Student: The target is ThiS, a thiamine biosynthesis protein from Pseudomonadota, though this chain may be just one domain of it.
Target sequence: MSDFITITLNGEHFSTAAQTTLSSLVEQLGMAQGRIAIERNREIVPRSEHAATALENGDVIEIVHAIGGG
The binder is a nanobody of 116 residues, numbered here sequentially along its chain.
Starting design: EVQLQASGGGLVQAGGSLRLSCAASRSLSSFLAMGWYRQAPGKQRELVASILSNGDINYPDSVKGRFAISRDNAENTVYLQMNSLKPEDTAVYYCNTLDRSIRFFWGQGTQVTVSS

Predicted complex (target, then binder):
């Protein structure tokens, strides 16, 4: 299956494979080692839930570094 | 600040090929993702190819097998090889990048016109 979904990532449209989880997105972006916080649809998703949280078309995702960034 | 310069568009007959280039003002290793998008008149902008920092490449079914994204780190350039072009591929093509601060940067578009 090679279907794509479109999400909003930090304010911009971003396309990724269907069935992508938050943890796999973070890994694909090379951010698995960093201290990050993720909001999905304006709600914080704890790190322990990232692997079980599948993205859906139209999701609004915010990823930020845990220590303020510019 | 990231600057992206897209080029290589033009007029081509159906069945032909074009190669688009996107020169970046920074090393490509500084980006989390790089991509090509297109927008035809009256339609939403859509992904045509992406390459992530881990090397994963994604294509929608509409271009899979016909388009290929690649990069040349020594030239700080991302390419889109477009083969077997169809009139439906007519659009303005844009490249973009996602930097490590999770900010998107877009290049100016380049027009691709495929005549039937």
């Amino acid at each position: 299956m090679s279907d794509f979904i479109t999400i909003t990532l930090n304010g911009e449209h971003f396309s990724t494979a269907a069935q992508t989880t938050l943890s796999s997105l973070v890994e694909q972006l090379g951010m698995a080692q960093g201290r990050i916080a993720i909001e999905r649809n304006r709600e914080i998703v704890p790190r322990s839930e990232h692997a079980a949280t599948a993205l859906e078309n139209g999701d609004v995702i915010e990823i930020v570094h845990a220590i303020g960034g510019g | 600040e990231v600057q992206l310069q897209a080029s290589g568009g033009g007029l081509v007959q159906a069945g032909g090929s074009l190669r688009l280039s996107c020169a970046a003002s920074r090393s490509l290793s500084s980006f989390l993702a790089m991509g090509w998008y297109r927008q035809a008149p009256g339609k939403q902008r859509e992904l045509v190819a992406s390459i992530l920092s881990n090397g994963d490449i994604n294509y929608p079914d509409s271009v899979k097998g016909r388009f290929a994204i690649s990069r040349d780190n020594a030239e700080n350039t991302v390419y889109l090889q477009m083969n077997s072009l169809k009139p439906e591929d007519t659009a303005v093509y844009y490249c973009n990048t996602l930097d490590r601060s999770i900010r998107f940067f877009w290049g100016q578009g380049t027009q691709v016109t495929v005549s039937s």
What is the target, and where does the binder sit?

Tutor: ThiS is a small sulfur carrier protein with a ubiquitin-like fold. Every structure and outcome we discuss is computed, not measured, so whether any of these designs really binds is unknown. The modelled site combines strand residues such as Phe4, Leu9, Glu12, Phe14 and Thr16, helix residues Leu25, Glu27, Gln28 and Leu29, and loop residues Asp3, Asn10, Gly30 and Met31. It offers greasy patches bordered by polar and acidic groups. The starting design has no pose the model trusts, so its contacts can't be read.

Student: Trial 1 is I102W, in CDR3. What does the edit do?

Tutor: What Ile102 touches is unknown, for want of a reliable pose. With Trp102, the design is more likely to bind, by the model, and becomes the incumbent. Trp102 lies against the target's Leu29, Met31, Ile36, Ile63 and His65, while its backbone hydrogen-bonds to Asn10. A large aromatic side chain probably suits this mostly greasy patch.

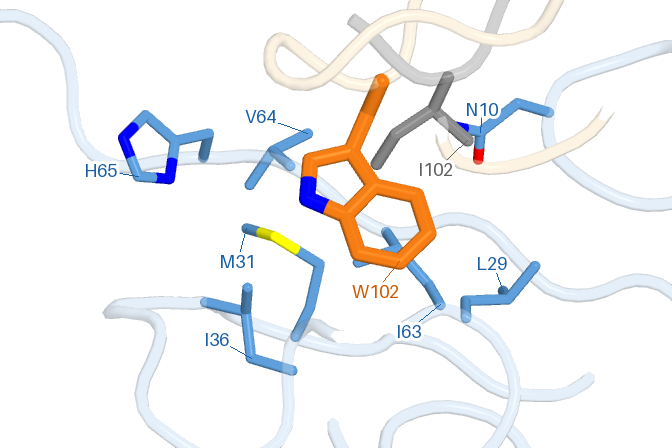
Close-up of I102W, with the old side chain in gray, the new one in orange and target residues, including Asn10, Leu29, Met31 and Ile63, in blue. In every panel, a dashed line is a polar contact in that particular model; the text follows the consensus of the predictions, so the two can differ.

Student: Trial 2 pairs L32T, in CDR1, with W102V. How does that compare?

Tutor: In the incumbent, Leu32 rests on the target's Leu29 and Met31, and Trp102 makes the contacts just described. The pair is less likely to bind, by the model, so neither edit is kept. No dependable pose remains to show new contacts. Both edits shrink a greasy side chain, which may cost packing, but this trial can't divide the blame.

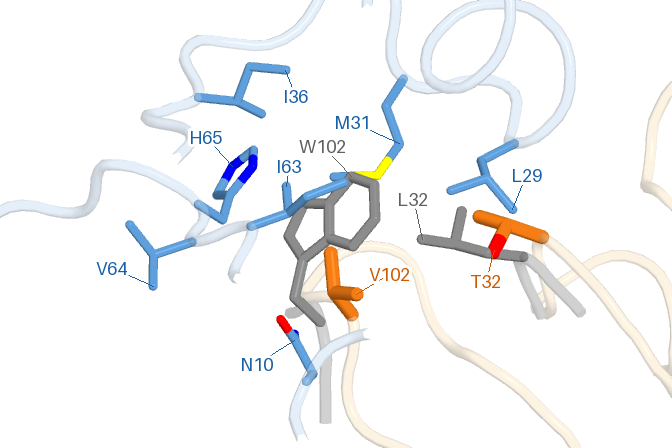
Close-up of L32T and W102V beside target residues Asn10, Leu29, Met31 and Ile63.

Student: Trial 3 is L52F, in CDR2. Does an aromatic ring fit there?

Tutor: Leu52 packs against the target's Phe14 and Gln28. Phe52, as a lone edit, is predicted to destabilize the complex by a large margin, and the incumbent stands. The model offers no trustworthy pose for it, so the contacts don't explain why; the ring's extra bulk may be hard to place in this setting.

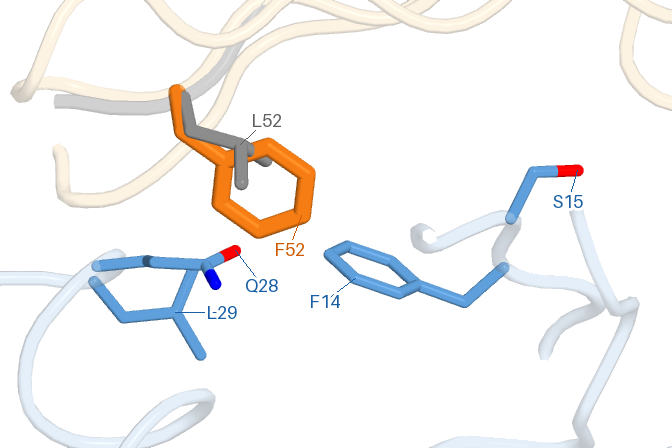
Close-up of L52F, laid onto the earlier design's pose, near target residues Phe14, Ser15, Gln28 and Leu29.

Student: Trial 4 is S101A, next door to Trp102. Does losing the hydroxyl matter?

Tutor: Ser101 only grazes the target's His65. The edit leaves predicted binding about where it was, and the incumbent stays. Ala101 makes no lasting contact with the target, so there was probably little to lose.

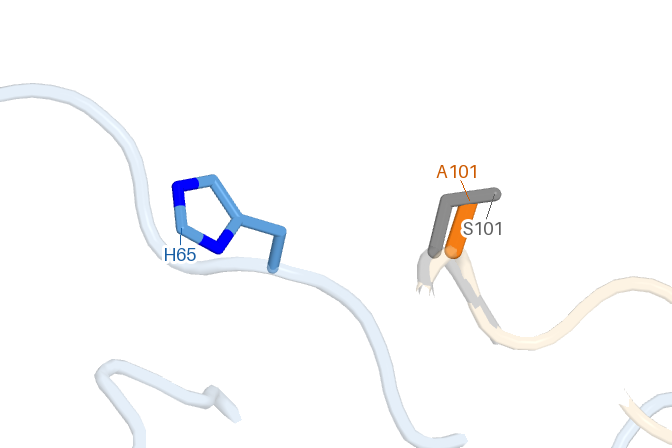
Close-up of S101A beside target residue His65.

Student: Trial 5 is N54Q, in CDR2. It keeps the amide but lengthens the side chain. What follows?

Tutor: Asn54 lies against the target's Gln28, and the two share a backbone-to-backbone hydrogen bond. Gln54 makes the design far less likely to bind, by the model, and is dropped. Its pose can't be relied on, so the new contacts are unknown. As the amide is retained, the added length is the likelier problem.

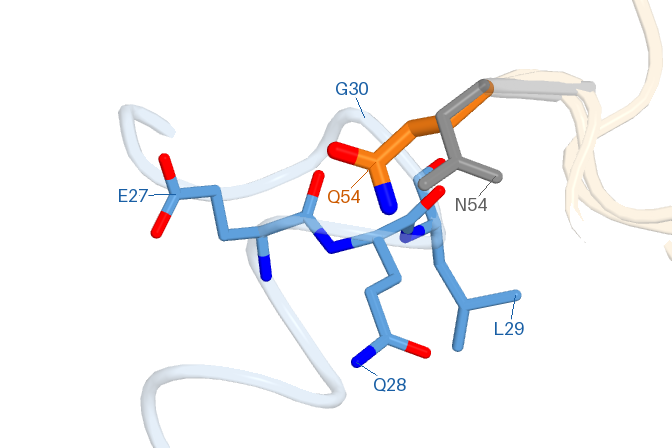
Close-up of N54Q, laid onto the earlier design's pose, near target residues Glu27, Gln28, Leu29 and Gly30.

Student: Trial 6 is R100K, in CDR3, one positive charge for another. Any difference?

Tutor: Arg100 has light contact with the target's Gly30, Met31 and His65. Predicted binding is essentially unchanged, and the incumbent keeps Arg100. Lys100 brushes only Met31. The charge is the same and the contacts are slight either way, which probably explains the small effect.

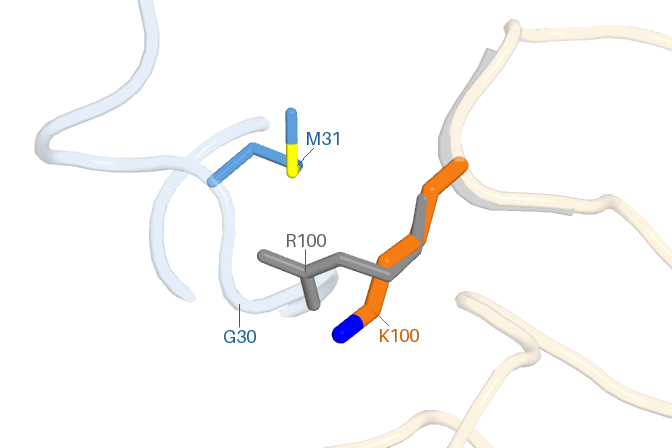
Close-up of R100K beside target residues Gly30 and Met31.

Student: Trial 7 is W102M. Can a flexible greasy side chain replace the ring system?

Tutor: Trp102 covers Leu29, Met31, Ile36, Ile63 and His65 on the target. Met102 is less likely to bind, by the model, and the incumbent holds. The variant lacks a confident pose. Since Met is also greasy, hydrophobicity alone seems not to be enough here; Trp's breadth or aromaticity probably counts.

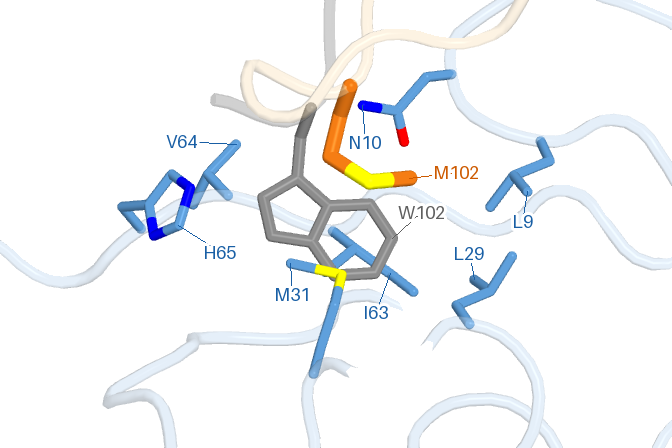
Close-up of W102M near target residues Leu9, Asn10, Leu29, Met31 and Ile63.

Student: Trial 8 brings back L52F, now together with S53K. Does the company change anything?

Tutor: Leu52 packs on the target's Phe14 and Gln28, and the side chain of Ser53 hydrogen-bonds to the backbone of Gln28, Leu29 and Gly30. This time the pair is predicted to stabilize the complex, and both edits enter the incumbent. Phe52 now reaches Phe14, Thr16, Gln28 and Leu29, while Lys53 lies along Leu29. Phe52 fails beside Ser53 yet does well beside Lys53, so the two probably depend on each other, though S53K alone is untested.

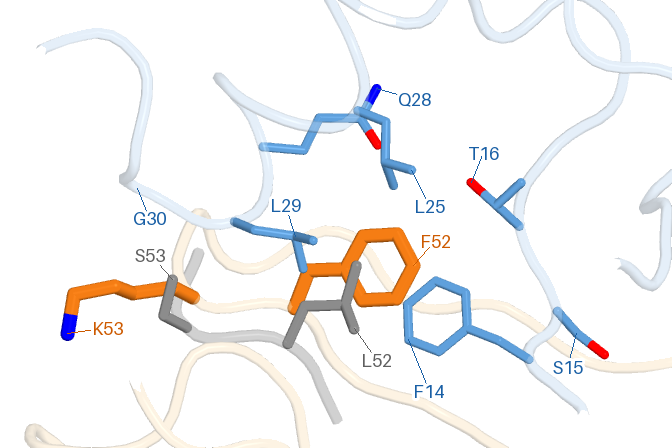
Close-up of L52F and S53K near target residues Phe14, Thr16, Gln28, Leu29 and Gly30.

Student: Trial 9 is S50L, also in CDR2. What does a greasier side chain do?

Tutor: Ser50 hardly meets the target's Ser15. With Leu50, the design is more likely to bind, by the model, and the edit is carried forward. Leu50 packs on Thr16, a gain that plausibly comes from its larger greasy surface. Elsewhere, Lys53 gains a backbone-to-backbone hydrogen bond with Gln28, Asn54 packs on Glu27 and Asp56 on Gln28. In exchange, Leu32 loses its packing on Leu29 and Met31, and Arg45 its salt bridge with Glu12.

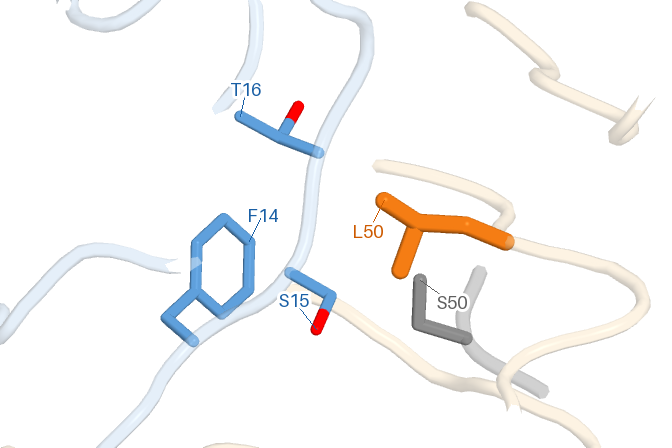
Close-up of S50L near target residues Phe14, Ser15 and Thr16.

Student: Trial 10 is F52D. What if that ring becomes a small acid?

Tutor: Phe52 packs on the target's Phe14, Gln28 and Leu29. Asp52 is predicted to destabilize the complex severely, and the incumbent stays. No reliable pose survives. A charged side chain is probably a poor substitute for a ring beside Phe14 and Leu29.

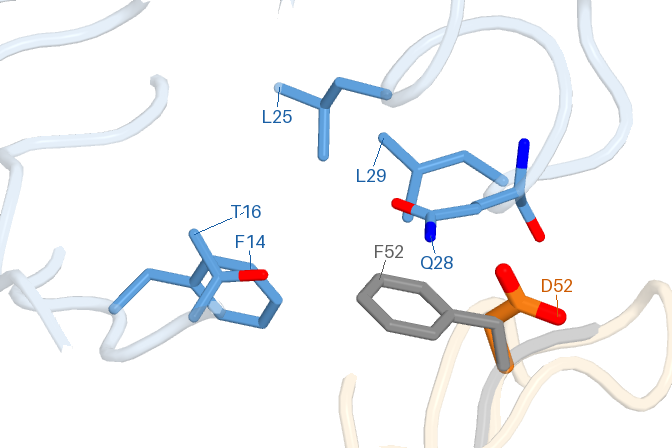
Close-up of F52D, laid onto the earlier design's pose, near target residues Phe14, Thr16, Gln28 and Leu29.

Student: Trial 11 is N58D, nearly the same shape but with a negative charge. Is it tolerated?

Tutor: Asn58 packs on the target's Phe4. Asp58 is less likely to bind, by the model, and is not kept. Yet it still packs on Phe4, so the contacts don't explain the drop. The new charge is the obvious suspect, no more than that.

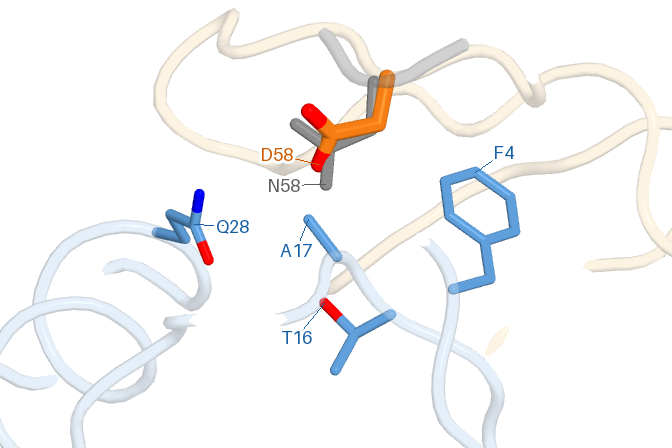
Close-up of N58D near target residues Phe4, Thr16, Ala17 and Gln28.

Student: Trial 12 changes two neighbors, N58R and Y59M. What happens?

Tutor: Asn58 packs on Phe4, and Tyr59 lightly touches the target's Asp3 and Phe4. Together the edits make binding far less likely, by the model, so the incumbent is unchanged. The pose is too uncertain to read. Arg58 adds bulk and charge while Met59 removes an aromatic ring; either could be at fault.

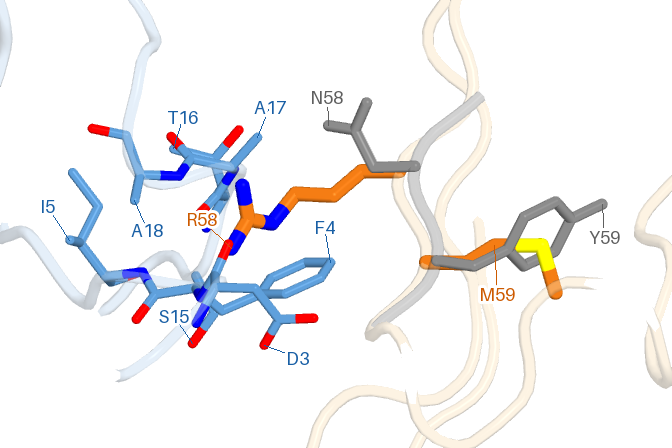
Close-up of N58R and Y59M, laid onto the earlier design's pose, near target residues Asp3, Phe4, Ser15 and Thr16.

Student: Trial 13 is N54F. Position 54 rejected Gln earlier, so how does Phe fare?

Tutor: Asn54 now packs on the target's Glu27 and Gln28 and keeps its backbone pairing with Gln28. Phe54 comes out about level in predicted binding, so the incumbent stays. Phe54 packs on Gly30 instead. Leu32 regains Leu29 and Met31, and the side chain of Tyr37 hydrogen-bonds to the backbone of His13, but Leu47 loses Phe4, Leu50 loses Thr16 and Lys53 loses its backbone bond to Gln28. These gains and losses may roughly cancel.

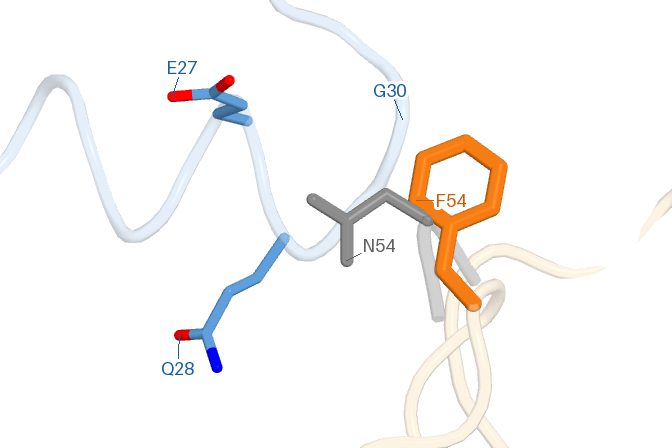
Close-up of N54F near target residues Glu27, Gln28 and Gly30.

Student: Trial 14 pairs L32P with L50Y. Where does that lead?

Tutor: Leu32 just skims the target's Gln28 and Leu29, and Leu50 packs on Thr16. The pair is predicted to destabilize the complex strongly, and neither edit is kept. The whole pose shifts: Pro32 packs on Leu29 and Met31, Tyr50 on Phe14, and Arg45 regains its salt bridge with Glu12. However, Leu47 loses Phe4 and Lys53 loses both Leu29 and its backbone bond to Gln28. Those losses may outweigh the gains, but the two edits can't be separated.

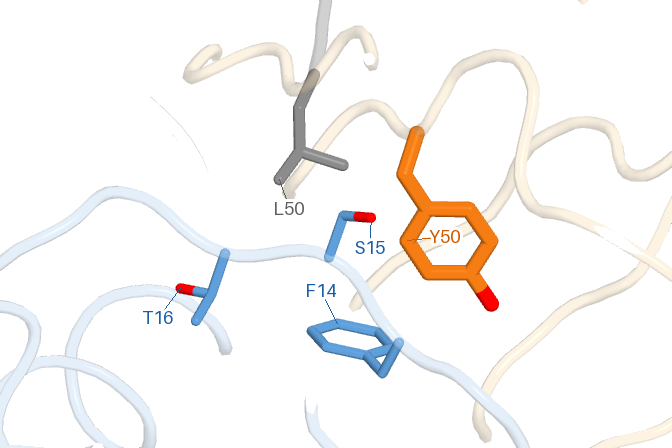
Close-up of L50Y near target residues Phe14, Ser15 and Thr16.

Student: Trial 15 is Y59W, aromatic for aromatic. Does the larger ring help?

Tutor: Tyr59 makes slight contact with Asp3 and Phe4. Trp59 is far less likely to bind, by the model, and the incumbent remains. Trp59 itself merely grazes Phe4, while Leu50 loses Thr16, Asn54 loses Glu27 and Leu98 loses Phe14. The larger side chain may disturb its surroundings more than it adds.

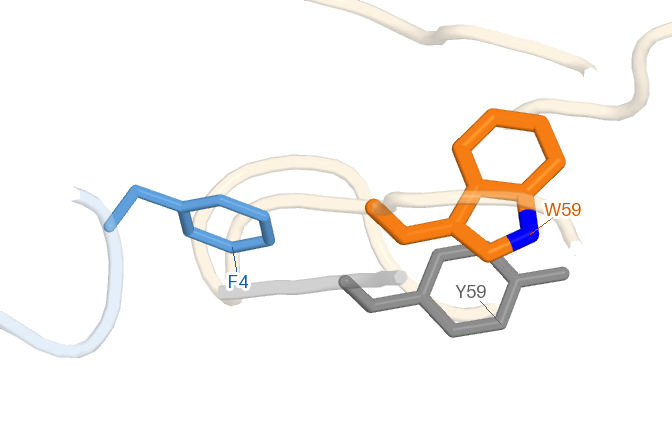
Close-up of Y59W beside target residue Phe4.

Student: Trial 16 is K53S, which restores the starting residue beside Phe52. Is the lysine needed?

Tutor: Lys53 packs on the target's Leu29 and pairs backbone to backbone with Gln28. Ser53 is predicted to destabilize the complex by a wide margin, so Lys53 stays. Ser53 keeps that pairing, and its side chain hydrogen-bonds to the backbone of Gln28, Leu29 and Gly30. Still, packing is lost at Leu50, Asn54 and Leu98. More hydrogen bonds evidently don't guarantee a better prediction; the lost packing may matter more.

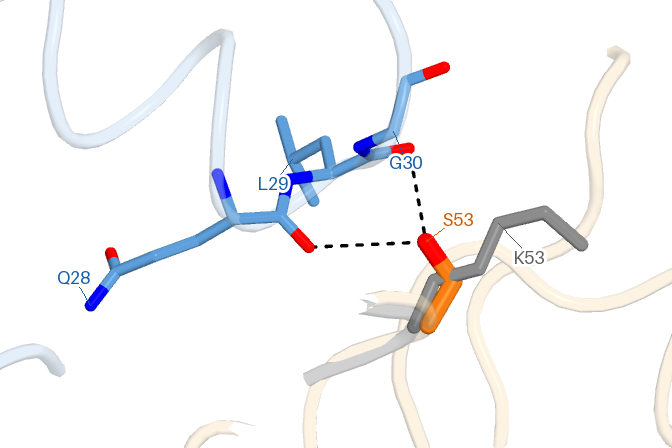
Close-up of K53S near target residues Gln28, Leu29 and Gly30.

Student: Which design stands as the overall best, then?

Tutor: The one from trial 9, carrying S50L, L52F, S53K and I102W. It is far more likely to bind than the start, by the model, though confidence in its interface is only moderate.
Final design: EVQLQASGGGLVQAGGSLRLSCAASRSLSSFLAMGWYRQAPGKQRELVALIFKNGDINYPDSVKGRFAISRDNAENTVYLQMNSLKPEDTAVYYCNTLDRSWRFFWGQGTQVTVSS

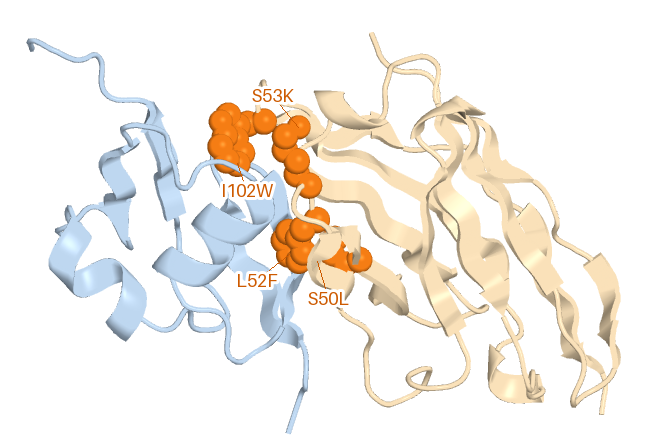
The whole final complex, with the target in pale blue, the binder in pale orange and the side chains that differ from the start as orange spheres.

Student: So what does this target want from a binder?

Tutor: The predictions favor a broad aromatic at 102, over the greasy patch of Leu9, Leu29, Met31 and Ile63; Val, tried alongside another edit, and Met both fare worse. In CDR2 they favor Phe52 against Phe14 and Leu29, but only with Lys53 beside it, and a greasy Leu50 on Thr16. Position 54 follows Gln28: Asn serves well, Phe matches it in the later design, and Gln fails in an earlier one. Asn58 should stay neutral and compact against Phe4, and Tyr59 is best left alone, despite its slight contacts. Leu47 and Pro60 also cover Phe4, Leu98 and Phe104 meet Phe14, and Asp56 hydrogen-bonds to Gln28; none of these five is tested by an edit.

What to avoid is an acid at 52 or 58, extra bulk at 59, and serine at 53 once Phe52 is in place. Asp61 also sits near the target's Asp3, a pairing of like charges that may be worth relieving. Positions 100 and 101 seem forgiving, at least to the mild edits tried.